The target was general transcription and DNA repair factor IIH subunit tfb5 from Aspergillus fumigatus.

Target sequence: MPRAIKGVLIECDPSVKAIILKYDEESHDYIVEDLDDDRHLVIKESQLQNLKERLGRELDEKVMQPEESESE

Starting antibody Fv, numbered sequentially along each chain: VH: EVQLVQSGAEVKKPGASVKVSCKASGYTFTDYIIHWVRQAPGQGLEWIGYIYSKVSLRTYRRKFQGRVTMTADTSTSTVYMELSSLRSEDTAVYYCARALNEDYALSGLDYWGQGTLVTVSS VL: DVQVTQSPSSLSASVGDRVTITCRSSQSHQDGNTAITLSWYLHKPGKAPQLLIYEISNRASGVPDRFSGSGSGTDFTLTISSLQPEDFATYYCQQSSYRSSTFGQGTKVEIK

A model of the two together, with the target as the first chain:
Amino acid sequence: MPRAIKGVLIECDPSVKAIILKYDEESHDYIVEDLDDDRHLVIKESQLQNLKERLGRELDEKVMQPEESESE
Amino acid sequence: EVQLVQSGAEVKKPGASVKVSCKASGYTFTDYIIHWVRQAPGQGLEWIGYIYSKVSLRTYRRKFQGRVTMTADTSTSTVYMELSSLRSEDTAVYYCARALNEDYALSGLDYWGQGTLVTVSS
Amino acid sequence: DVQVTQSPSSLSASVGDRVTITCRSSQSHQDGNTAITLSWYLHKPGKAPQLLIYEISNRASGVPDRFSGSGSGTDFTLTISSLQPEDFATYYCQQSSYRSSTFGQGTKVEIK
């Protein structure tokens, strides 16, 4: 039996959760478990800082786009 | 020192509801997950669910879904568990218990409340 | 739902005996996306349960080193290397995931 992967439970807006799910499709680097709702995830503790940094860059890009209502 | 102090014993009739409180002290309340566990007479321990106030998450064992509600009041560091549509088989001692690790959702339960006896009888 | 079965349901032993209690899960743990752990508790009449072992093999703070946990696959074991009079109690394993948790039915240890 493999050891349990240490994870941190987070709450985020549904749009942010969608972004994290998209990131995780690449190499499954971030998510320990999806709780099957639109606002919660379990994130690998070792990747939490990297995820925050990546999200920060993407969200800053969206804030800098004046007409962001439908496309981002 | 960490303490979990629960409300006193309750006697209820079938069909009623009960709300048990669990007041936490000695630690940063929102940083730890609180679980509820019960033990019916002559039976083993039964997990009910948990509440994690920091992320507004409530997770319930399937058999209790629809009958149990867990809430928290962070200003008083108190968790509540409400069980509705009570039956005689809900007679048990109900415990609140704290997860061992700060911010770690999956861990053992290191501090327990003293237990609250809920008796359901007609 | 995960089923967790303890063995034996009860036992009688003398002070100084080595006692072994097993816990078996019905769930296959081959899925790398599911986080699962196992803990052991001691429970005495009139008292709240006490954590002994968490994450399969880690002793909780203040727990004597005569208690140890191990396991692989679906089988997990609590061992008391030299039973003491204060070890009379009922022992429970608990398998937990982020979505749910299940206790075993308990093992009552009687000391003679």

All structures and binding changes were computed rather than measured, reflecting how a structure prediction model rated each variant's interface.

The first mutant, VH Y104N with VL I36R, was a slightly poorer predicted binder than the starting design, which remained the reference. VH Y104 had rested against target K6, while VL I36 had only grazed target A4. The mutant could not be placed reliably on the target, leaving its contacts unknown.

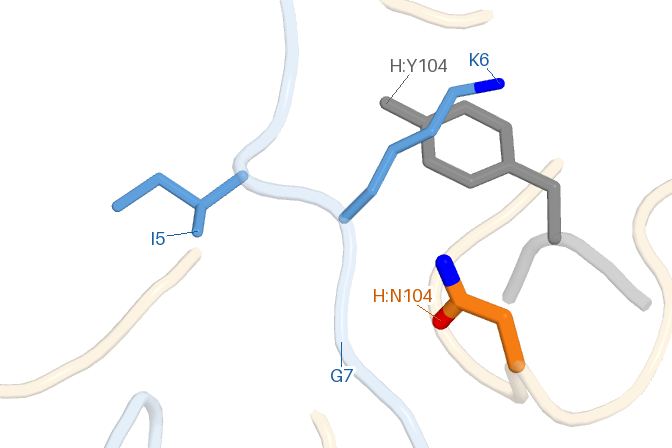
VH Y104N beside target I5, K6 and G7, with the old side chain gray, the new one orange and target residues blue. These views use one predicted model apiece and draw its polar contacts as dashes; a bond that most other predictions lack is treated as absent in the text.

With VH V55F/Y104Q, predicted affinity fell. VH V55 had nestled against target L9, I10, E11 and H40, its backbone hydrogen bonding to H40. Phenylalanine may have been too bulky there, but the new pose was uncertain and the loss of VH Y104 could also have mattered.

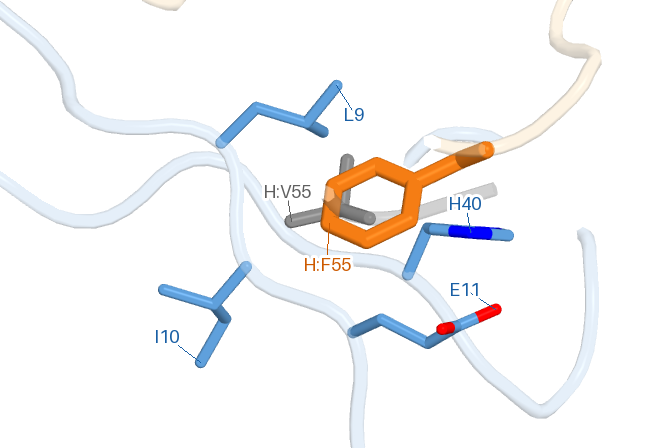
VH V55F with target L9, I10, E11 and H40.

VH L57F/N101D gave much stronger predicted binding and became the reference. Like the leucine before it, VH F57 lay against target L9, L35 and H40, and its broader ring plausibly covered this largely nonpolar patch better. VH D101 brushed the oppositely charged target K6, where asparagine had made no lasting contact. Either edit could have contributed.

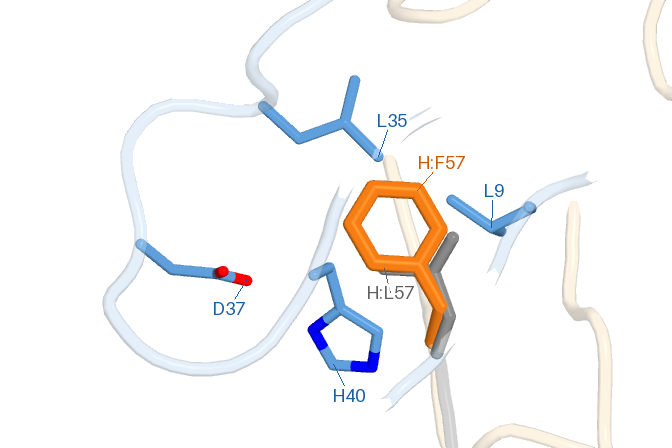
VH L57F with target L9, L35, D37 and H40.

VL T34E/A35V lowered predicted affinity slightly. Both original residues had lightly touched target V32. The backbone of VL V35 now hydrogen bonded to target E33, but VL E34 and D31 also lay near that acid, and VH V55 lost its packing against target E11 and H40. Charge repulsion and looser packing may have outweighed the new polar contacts.

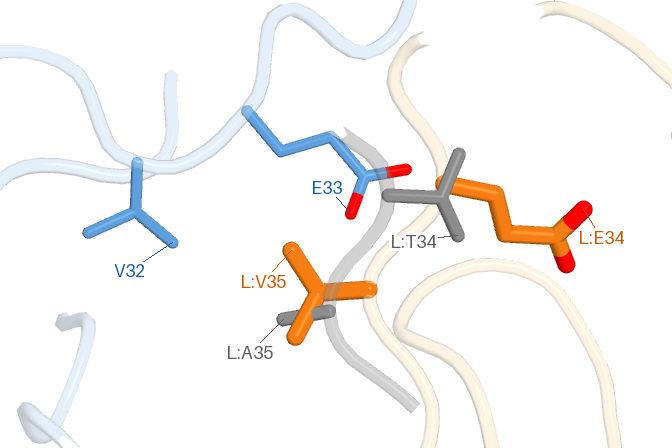
VL T34E/A35V near target V32 and E33, with the old binder overlaid on the new pose.

VH F57Y left predicted binding essentially unchanged, and phenylalanine was kept. Tyrosine covered the same target residues, L9, L35 and H40, suggesting that the aromatic ring mattered and the hydroxyl added little.

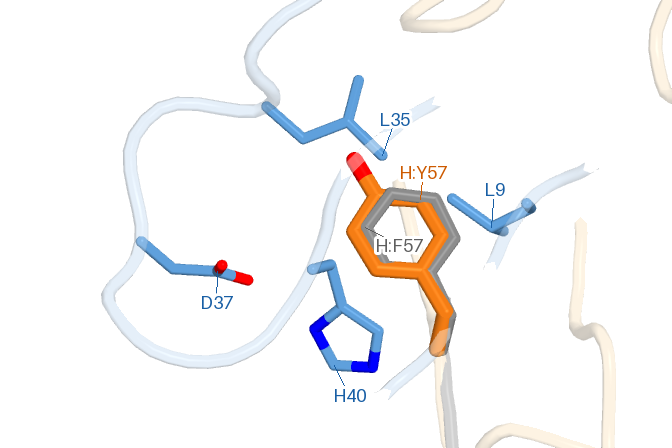
VH F57Y with target L9, L35, D37 and H40.

The mutant combining VH S56H and VL A35N was a better predicted binder, and both edits were carried forward. VH S56 had scarcely reached target E11 and H40, whereas histidine packed against E11 and hydrogen bonded to it. VL N35 replaced alanine's faint contacts with a hydrogen bond to the backbone of target V32. Each edit thus offered a possible explanation.

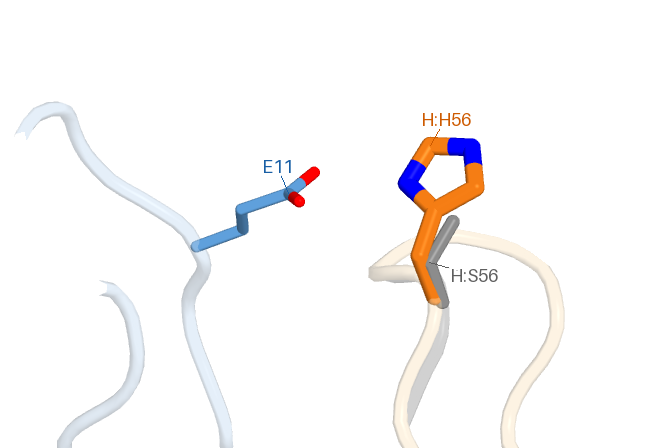
VH S56H beside target E11.

Predicted affinity rose with VL S96L, which joined the reference. Neither serine nor leucine at this CDR-L3 position kept contact with the target, so the contacts did not explain the gain.

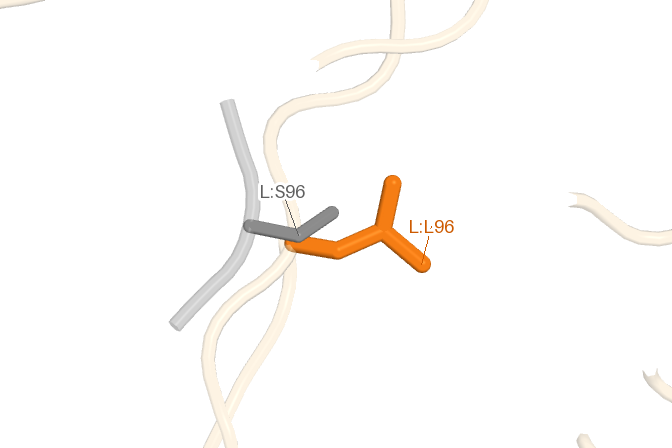
VL S96L, with no target residue near enough to be drawn.

VL T34F/R99M made predicted binding slightly weaker. VL R99 had formed salt bridges with target E33 and D36 and a hydrogen bond to the backbone of target D34. Uncharged methionine retained only the packing against target L35, and probably suited this acidic stretch less well. Meanwhile, VL F34 touched target I5, where threonine had touched both A4 and I5.

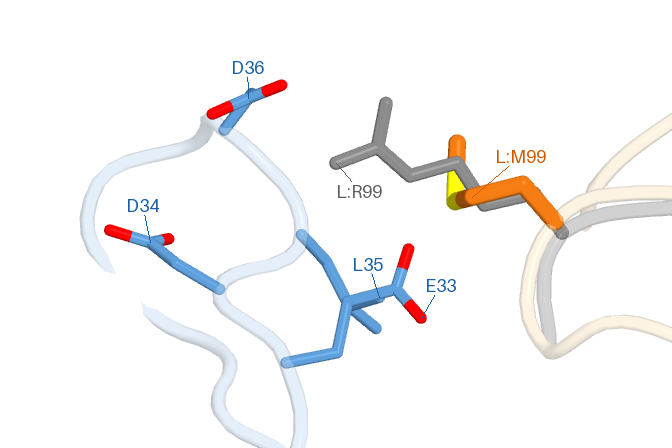
VL R99M with target E33, D34, L35 and D36.

VH E102Q with VL Y98N produced a poorer predicted binder. VL Y98 had spanned target G7, V32, E33 and V42 and hydrogen bonded to the G7 backbone. The smaller asparagine kept V42 and hydrogen bonded to E33, while neighbouring VL R99 lost both salt bridges. VH Q102 also lacked the earlier backbone hydrogen bond to target K6, so the decline could not be assigned to one edit.

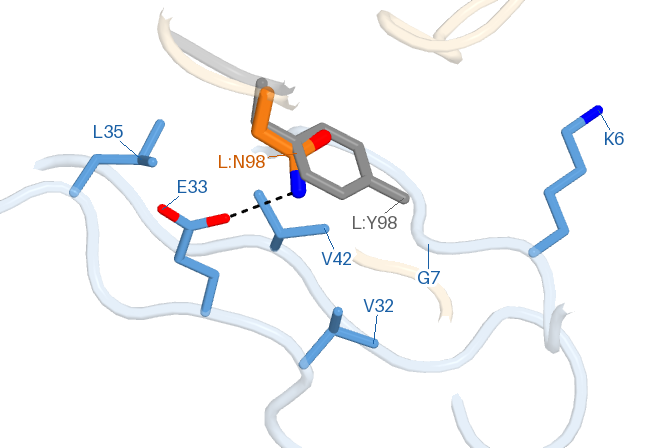
VL Y98N among target K6, G7, V32, E33, L35 and V42.

With VH F57S, predicted affinity fell sharply. The ring's contacts with target L35 and H40 disappeared, and the binder shifted, placing serine along target L9, I10 and E11 with a hydrogen bond to the L9 backbone. VH Y52 and V55 both lost their packing against target L9. The ring had apparently anchored CDR-H2 in a way that a small polar group could not.

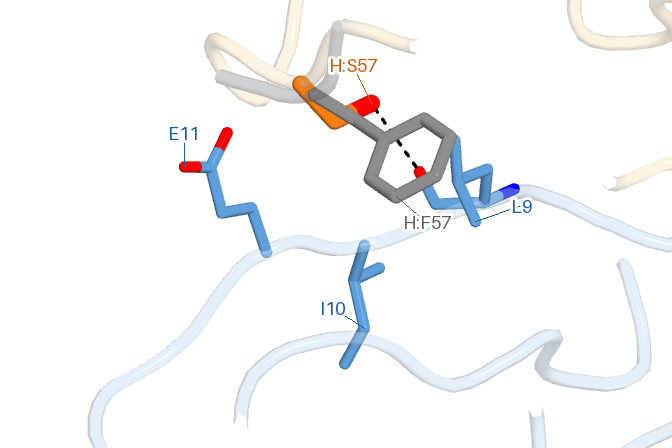
VH F57S near target L9, I10 and E11, with the old binder overlaid on the new pose.

Restoring two starting residues, through VH F57L and VL N35A, made predicted binding much weaker. Leucine still met target L9, L35 and H40. Alanine grazed target V32 and E33, as asparagine had in this reference, where its earlier hydrogen bond was absent. These local contacts explained little, although VH V55, VL Y98 and VL R99 each lost some packing, suggesting a looser overall fit.

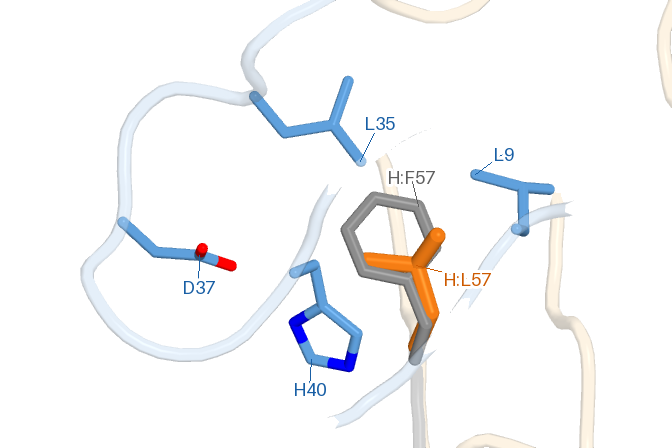
VH F57L with target L9, L35, D37 and H40.

The mutant carrying VH V55Y and VL N35R was a far poorer predicted binder. Tyrosine gave up valine's contacts with target H40 and reached target P66 and S69, while VH H56 lost hold of target E11. VL R35 gained packing against target E33 and a hydrogen bond to the target V32 backbone. As with VH V55F, a large ring may have fitted poorly, though neither aromatic edit was tested alone.

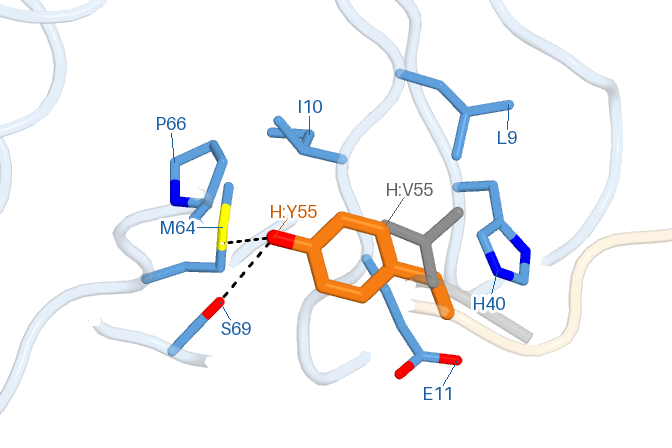
VH V55Y with target L9, I10, E11, H40, M64, P66 and S69, the old binder overlaid on the new pose.

The reversion VH H56S left predicted affinity about level, and histidine stayed in the reference. Serine contacted target E72 instead of E11, and VH K54 picked up target S71. These contacts with the target's tail may have compensated, or the earlier gain from VH S56H with VL A35N may have come mainly from the VL edit.

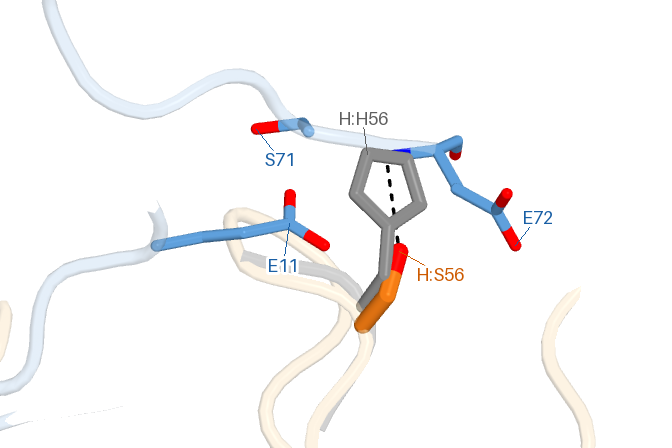
VH H56S with target E11, S71 and E72.

VL T34F alone made no appreciable difference to predicted binding and was not retained. Phenylalanine again kept the contact with target I5 and lost that with A4. This tolerance pointed to VL R99M as the likelier cause of the slight decline in VL T34F/R99M.

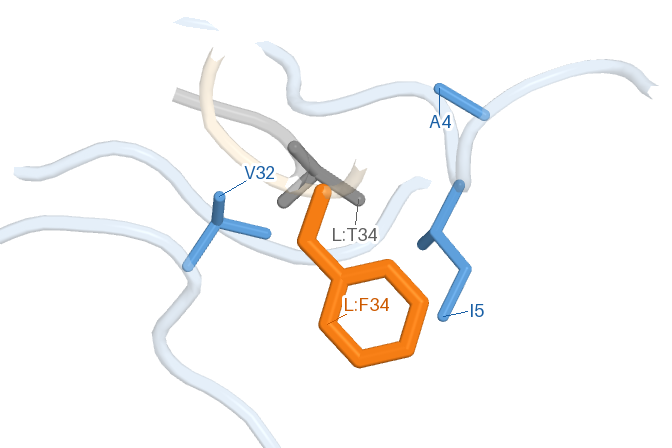
VL T34F beside target A4, I5 and V32.

The best design overall carried VH S56H/L57F/N101D and VL A35N/S96L. It was a far better predicted binder than the start, with an interface modelled at moderate confidence.

Its sequence: VH: EVQLVQSGAEVKKPGASVKVSCKASGYTFTDYIIHWVRQAPGQGLEWIGYIYSKVHFRTYRRKFQGRVTMTADTSTSTVYMELSSLRSEDTAVYYCARALDEDYALSGLDYWGQGTLVTVSS VL: DVQVTQSPSSLSASVGDRVTITCRSSQSHQDGNTNITLSWYLHKPGKAPQLLIYEISNRASGVPDRFSGSGSGTDFTLTISSLQPEDFATYYCQQLSYRSSTFGQGTKVEIK

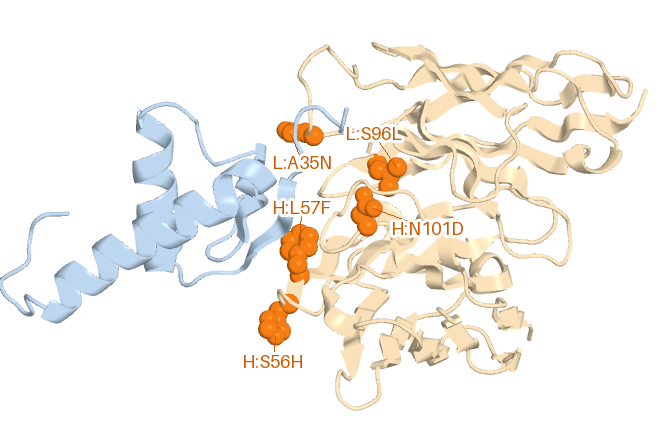
The whole final complex, with the target pale blue, the binder pale orange and side chains that differ from the start as orange spheres.

Most clearly, the predictions favored an aromatic residue at VH 57 against target L9, L35 and H40. Phenylalanine and tyrosine served about equally, whereas serine was very costly, as was a mutant containing leucine. Beside it, VH Y52 and the compact VH V55 lined the target strand containing L9. Mutants with an aromatic ring at VH 55 fared worse, although each carried a second edit.

In VL, the favored arrangement paired Y98, covering target G7, V32, E33 and V42, with the positive charge of R99 facing target E33 and D36. Paired edits suggested avoiding a small polar residue at VL 98 and, more mildly, loss of the charge at VL 99, an added acid at VL 34, or removal of the VH Y104 ring from target K6. VH D101 and VL N35 accompanied predicted gains without being isolated, and VL L96 helped without steady target contact. VH 56 accepted histidine or serine, and VL 34 threonine or phenylalanine, with little change in predicted affinity.